Student: What is the target, and where is its site?

Tutor: It is an ESAT-6-like protein from Thermomonosporaceae, or possibly one domain of it. The site covers helical residues and the loop between them, which carries a tryptophan and a glutamate.

Student: The binder is a nanobody, numbered sequentially along its chain, as the target is.

Target: MSYSSMDFGAMQQAYATFQAKFTQMQSELDDLEKSVESKLAQWEDDAKNAYFDAKRQWEQSAQEIGRVLQQLGEVINFSSETGQSTVRTNVNLISG

Starting design: DVQLQESGGGSVQAGGSLTLSCTASGLISSITMMGWYRQAPGKERELIATIFPFGITNYKDSVQGRFIITRDNTGDNTKSTVTLQMNRLKPEDTAVYYCNTRNLETGANTWGQGTRVTVSS

In silico complex, binder last:
Amino acid sequence: MSYSSMDFGAMQQAYATFQAKFTQMQSELDDLEKSVESKLAQWEDDAKNAYFDAKRQWEQSAQEIGRVLQQLGEVINFSSETGQSTVRTNVNLISG
Amino acid sequence: DVQLQESGGGSVQAGGSLTLSCTASGLISSITMMGWYRQAPGKERELIATIFPFGITNYKDSVQGRFIITRDNTGDNTKSTVTLQMNRLKPEDTAVYYCNTRNLETGANTWGQGTRVTVSS
């Protein structure tokens, strides 16, 4: 039994799960940012500044995670592609 | 509903340390900003330390490097404890310290009743 279709399936499934959770987190953060920013007129200046600093940090971290996930996905698909051919899904990260 | 309970205030000599604690009870969303404000006599209340989702922190310049905010996210999703470690205290740190939560999704804003800190020279 080779490093087999079962092990490959488990790796692909784990990767797909992480990718889906990351995409969902990005969507939730985008919705959160829209909601907060629609209400920012009510926030005092110090809190607004703290929020925009946190937003910048979130965006930077998301870009970094997305790059790592893309690289990992390429390695997984390349390693397994000898009997199979293609990446089925691409992660598109929107830089803010 | 979120309910906040502060503790840890008191009197200390300049140069000393205090740890403030704030326990938030009720359903706490992971999208909640928690922070510490303080109000000195005759002054406006000011935001001094904030912790956001994913552990991102922000500090007012006057406390940067002396105060440390942390959030304890134990396995109990119905409680969250936020701690403010205050080091190298100065008389100008004398104030009532308030814990605050702000739900980033709804805008709901909750305040504690405050805990007094007095720093003697």

How are replacements judged?

Tutor: Each trial is compared with the reference, the best design so far. All structures and outcomes are computed predictions, and none is confirmed by experiment.

Student: What does T106P do? The binder's Thr106, in CDR3, only grazes the target's Lys39.

Tutor: It ranks worse, and its placement on the target is uncertain. With little contact to lose, the likely problem is proline restricting the loop's backbone.

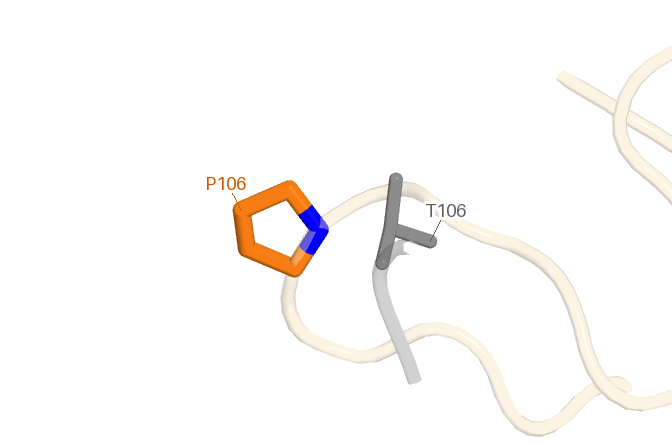
T106P overlaid on the reference pose, with no target residue near enough to draw; close-ups show old side chains gray, new ones orange and target residues blue. Each close-up shows one of several predicted models, with close polar atoms joined by dashes; only those that persist from model to model count as bonds in the text.

Student: In CDR2, Phe52 rests against the target's Ala50, Tyr51, Ala54 and Trp58. What about F52L?

Tutor: It is predicted to be strongly deleterious, with no reliable pose. Alanines leave room on a helix surface, and leucine probably cannot cover that space as a flat ring does.

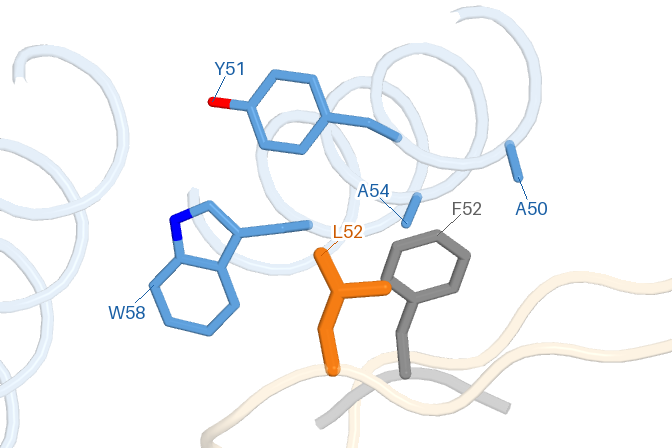
F52L with the target's Ala50, Tyr51, Ala54 and Trp58.

Student: Arg102, in CDR3, lies against the target's Trp43 and forms a salt bridge with Glu44. How does R102H fare?

Tutor: It ranks far worse, and the complex is no longer well defined. Histidine is shorter and mostly uncharged, so it presumably cannot serve both loop residues.

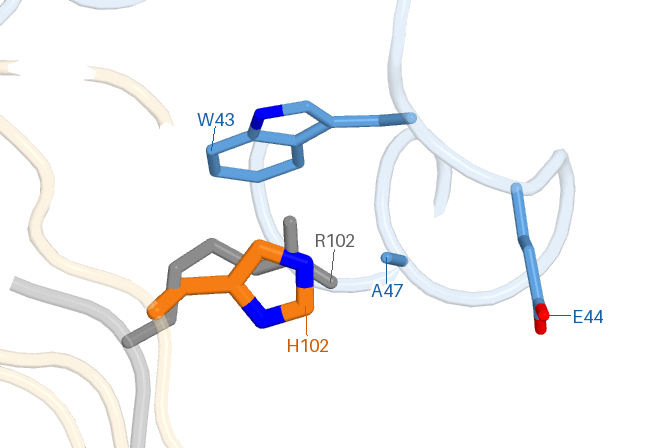
R102H with the target's Trp43, Glu44 and Ala47.

Student: And F52I, replacing the ring that meets the target's alanines, Tyr51 and Trp58?

Tutor: That is computed to be highly unfavorable, again without a dependable pose. Together with leucine, it suggests that being hydrophobic is not enough here.

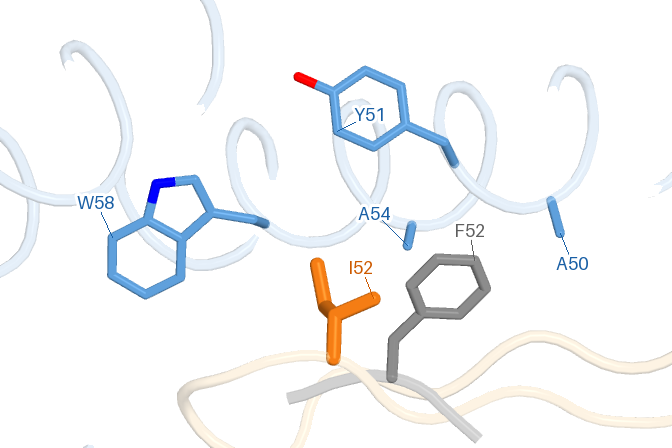
F52I with the target's Ala50, Tyr51, Ala54 and Trp58.

Student: Asn58, in CDR2, touches the target's Ala50 and hydrogen-bonds to Asp53. What happens with N58V?

Tutor: It ranks better and becomes the reference. Val58 gives up the hydrogen bond but sits against the target's Ala50, Asp53 and Ala54. A compact nonpolar group seems to suit these alanines better than an amide.

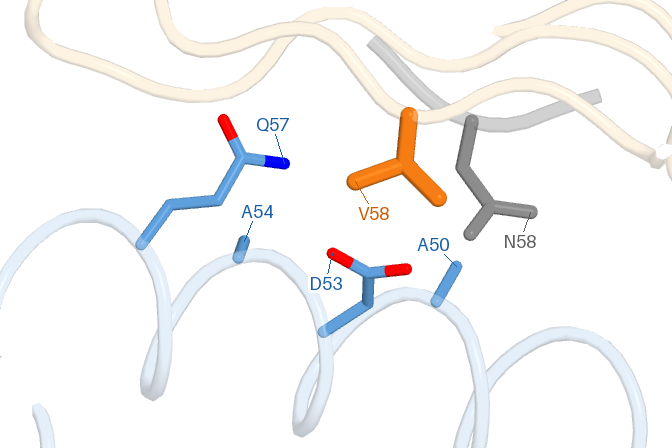
N58V with the target's Ala50, Asp53, Ala54 and Gln57.

Student: V58M/E105D changes that valine and CDR3's Glu105, whose backbone hydrogen-bonds to the target's Ser35 and Lys39. What follows?

Tutor: The pair ranks far worse, leaving the pose in doubt. Methionine may crowd the helix, or aspartate may disturb the loop, but their effects cannot be separated.

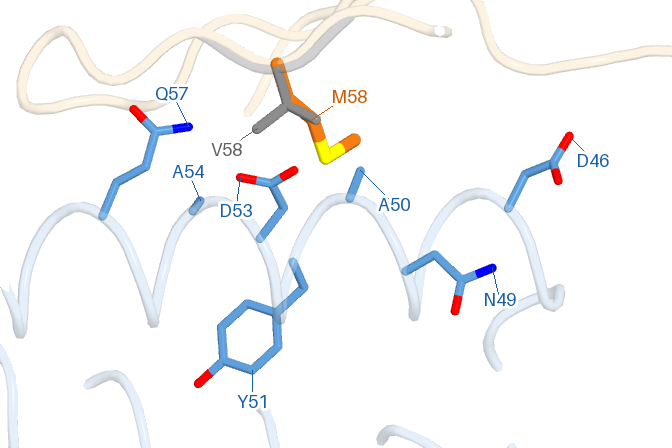
V58M overlaid on the reference pose, with target residues including Ala50, Asp53 and Ala54.

Student: What about F54Y/I56V in CDR2? Phe54 contacts the target's Leu29, while Ile56 contacts Ala54, Gln57 and Trp58.

Tutor: The pair is predicted to be beneficial and is carried forward. Tyr54 meets the target's Met25 and Leu29 and hydrogen-bonds to Glu28. Val56 keeps isoleucine's partners, and the binder's Phe52 regains contact with the target's Trp58. The hydroxyl plausibly suits the acidic edge of a hydrophobic patch, though neither replacement can take the credit alone.

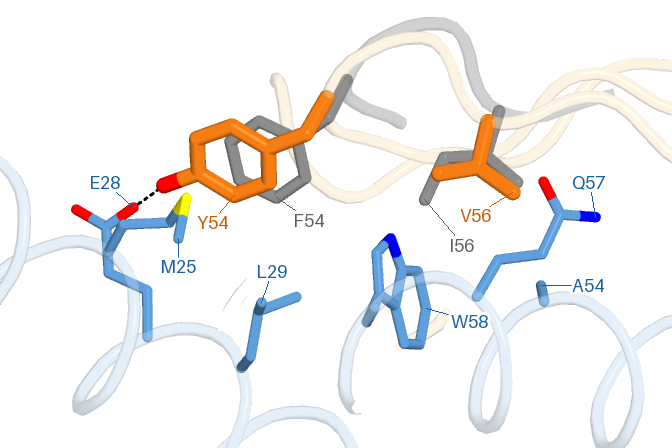
F54Y/I56V with the target's Met25, Glu28, Leu29, Ala54, Gln57 and Trp58.

Student: Gly107, in CDR3, just brushes the target's Lys39. How does G107S do?

Tutor: It is computed to be favorable, and the reference now includes it. Ser107 nestles against the target's Lys39 and hydrogen-bonds to Trp43. Serine apparently adds a polar contact while needing little room.

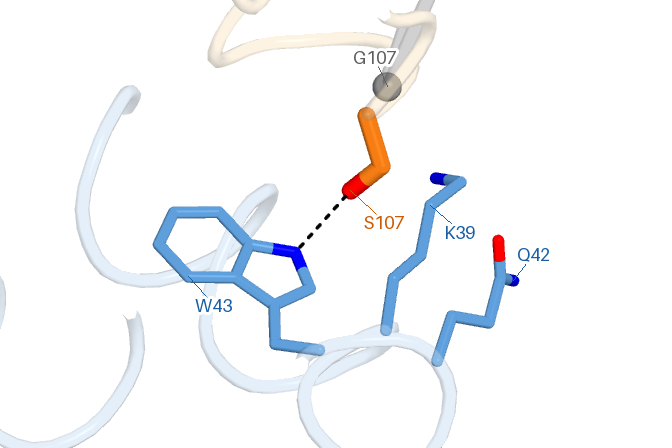
G107S with the target's Lys39, Gln42 and Trp43.

Student: Neither Ile28 nor Thr32, in CDR1, touches the target consistently. What does I28K/T32S do?

Tutor: It ranks worse. The new residues make no lasting contact either, yet the binder's Leu47 loses the target's Ala47, and its Pro53 loses a backbone hydrogen bond to the target's Trp58. The effect may be indirect, through the shape of CDR1.

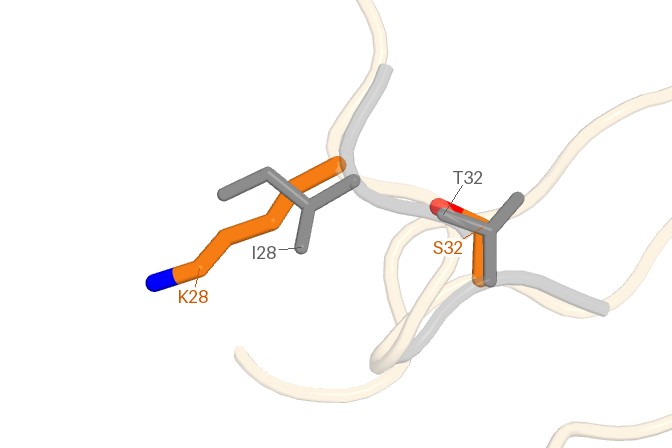
I28K/T32S, with no target residue near enough to draw.

Student: Ile31, also in CDR1, leans on the target's Leu32. What about I31V?

Tutor: The prediction is strongly deleterious. Val31 still reaches that leucine, but the pose shifts. The binder's Leu47 parts from the target's Ala47, and its Pro53 loses both Leu32 and the backbone bond to Trp58. Isoleucine's extra carbon may help seat the neighboring loop.

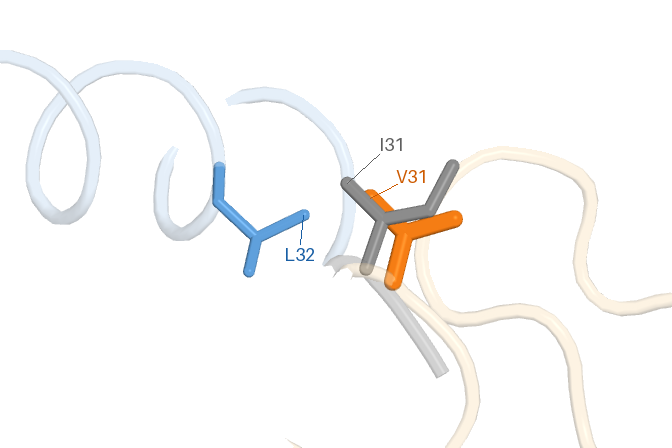
I31V with the target's Leu32.

Student: F52Y/T106E changes the ring over the target's Ala50, Tyr51, Ala54 and Trp58, and the threonine skimming Lys39. How does it rank?

Tutor: Far worse, with no trustworthy placement. Burying a hydroxyl in the ring's largely nonpolar surroundings could be costly, although the glutamate may also contribute.

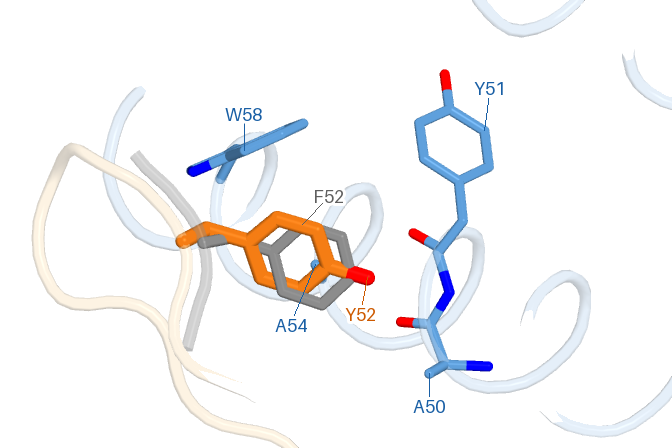
F52Y overlaid on the reference pose, with the target's Ala50, Tyr51, Ala54 and Trp58.

Student: What of R102G/T106V? The arginine engages the target's Trp43 and Glu44, and the threonine lightly contacts Lys39.

Tutor: This is computed to be very unfavorable, and the pose is unresolved. Glycine offers neither charge nor a side chain, which fits the histidine result, but valine's share is unknown.

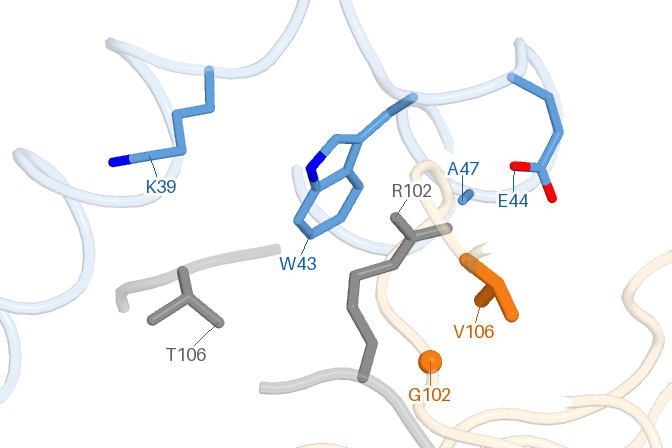
R102G/T106V overlaid on the reference pose, with the target's Lys39, Trp43, Glu44 and Ala47.

Student: Ser30, in CDR1, grazes the target's Leu32, and Tyr54 contacts Met25, Glu28 and Leu29. What happens with S30G/Y54H?

Tutor: The design ranks far worse. Gly30 still grazes the target's Leu32, but His54 keeps only Leu29, and the binder's Pro53 loses its backbone bond to the target's Trp58. Histidine may be too short to span the patch, while glycine could loosen CDR1.

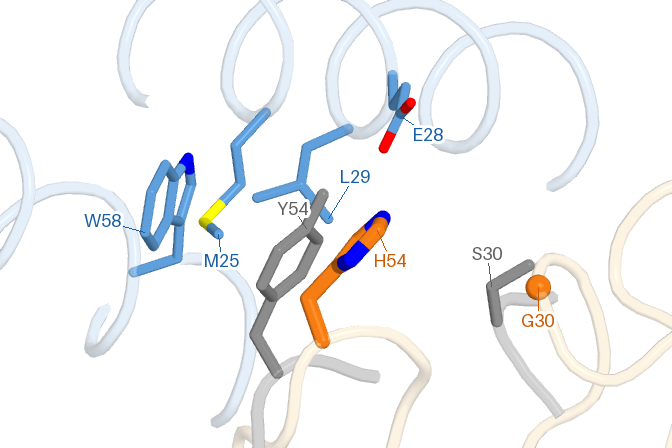
S30G/Y54H with the target's Met25, Glu28, Leu29 and Trp58.

Student: And S30H alone, at that serine bordering the target's Leu32?

Tutor: It is predicted to be markedly deleterious. His30 brushes the target's Glu28, and the pose moves. The binder loses Tyr37's packing against the target's Glu44, Lys60's salt bridge with Asp46 and Pro53's backbone bond to Trp58. Added bulk at this edge perhaps tilts the whole nanobody.

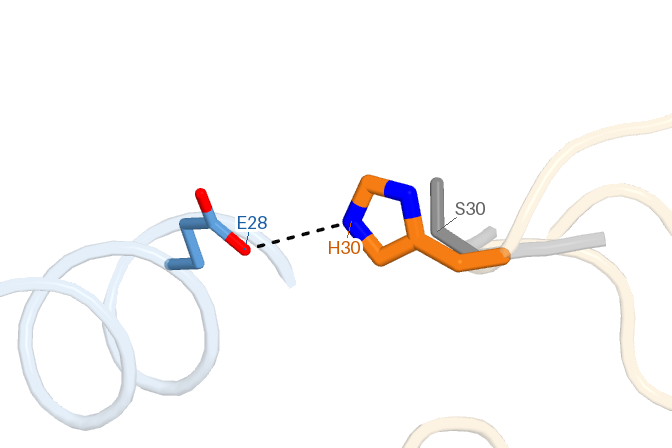
S30H with the target's Glu28.

Student: Y54H/S107R replaces the tyrosine on the target's Met25, Glu28 and Leu29, and the serine on Lys39 and Trp43. What is the result?

Tutor: It ranks far worse and yields no convincing pose. Histidine may again fall short, and arginine brings bulk and positive charge near a lysine. Either could be responsible.

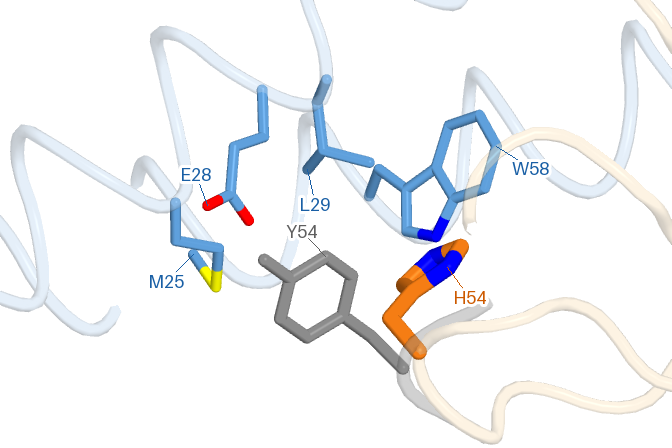
Y54H overlaid on the reference pose, with the target's Met25, Glu28, Leu29 and Trp58.

Student: How about S107K alone, where serine touches the target's Lys39 and bonds to Trp43?

Tutor: It is computed to be strongly unfavorable, with the placement uncertain. Crowding or repulsion from the target's Lys39 would explain this, and would fit the arginine variant too.

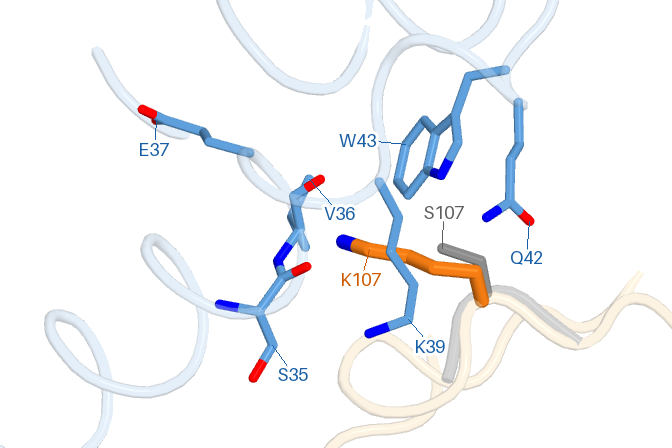
S107K overlaid on the reference pose, with target residues including Lys39, Gln42 and Trp43.

Student: In CDR2, Thr57 makes a backbone hydrogen bond to the target's Gln57, while CDR3's Thr106 skims Lys39. What does T57R/T106W do?

Tutor: It ranks far worse, and no pose can be trusted. Both new side chains are much larger, but the old contacts do not reveal which one matters.

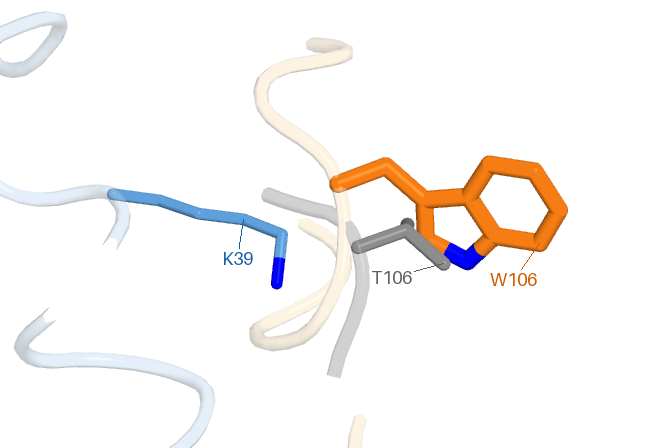
T106W with the target's Lys39.

Student: Val56 sits against the target's Ala54, Gln57 and Trp58. What about V56N?

Tutor: It is predicted to be highly deleterious, without a well-defined complex. Isoleucine and valine both fit here, so a polar amide probably suits this nonpolar surface poorly.

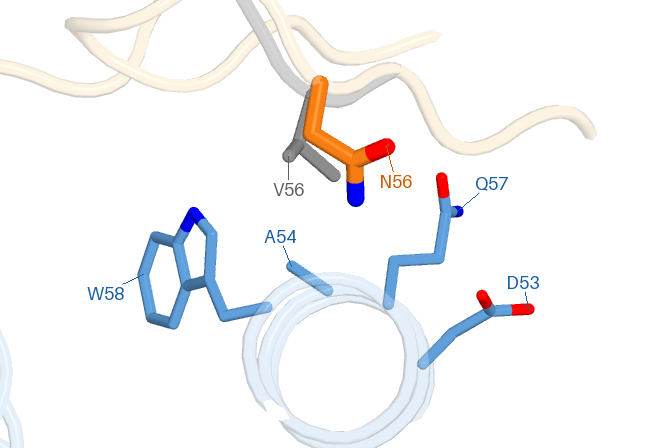
V56N overlaid on the reference pose, with the target's Asp53, Ala54, Gln57 and Trp58.

Student: Which design is best overall?

Tutor: The one carrying F54Y/I56V/N58V/G107S. It ranks far better than the start, and its interface is predicted with confidence.

Final design: DVQLQESGGGSVQAGGSLTLSCTASGLISSITMMGWYRQAPGKERELIATIFPYGVTVYKDSVQGRFIITRDNTGDNTKSTVTLQMNRLKPEDTAVYYCNTRNLETSANTWGQGTRVTVSS

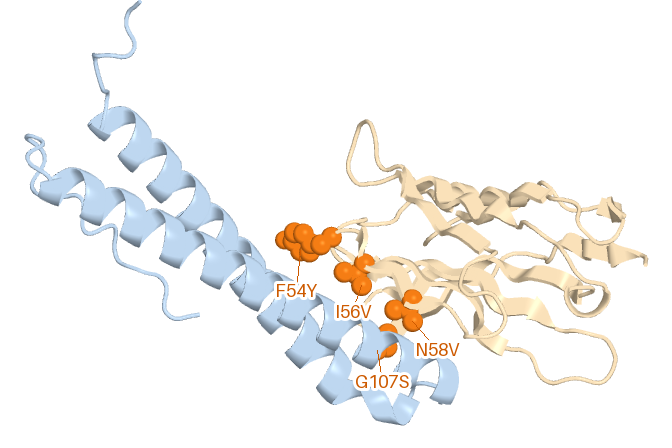
The final complex, with the target pale blue, the binder pale orange and side chains that differ from the start as orange spheres.

Student: So what does this target want from a binder?

Tutor: Along the helices, the predictions favor closely fitted hydrophobic side chains. That means Phe52 over the target's alanines, Tyr51 and Trp58, with compact Val56 and Val58 alongside, and Ile31 against the target's Leu32. The binder's Tyr54, favored together with Val56, covers the target's Met25 and Leu29 while bonding to Glu28.

At the target's loop, they favor the long, positive Arg102 against Trp43 and Glu44, and the small, polar Ser107 near Lys39. The binder's Met33, Tyr37, Leu47, Lys60 and Leu104 also carry the modelled interface, though no trial varies them.

The predictions argue against aliphatic replacements at binder position 52, shortening 31 or 102, an amide at 56, bulk at 30, proline at 106 and a long cation at 107. Histidine at 54 and tyrosine at 52 look unpromising, but appear only in pairs. Even residues with little or no target contact deserve care, since changing them can unsettle the predicted interface elsewhere.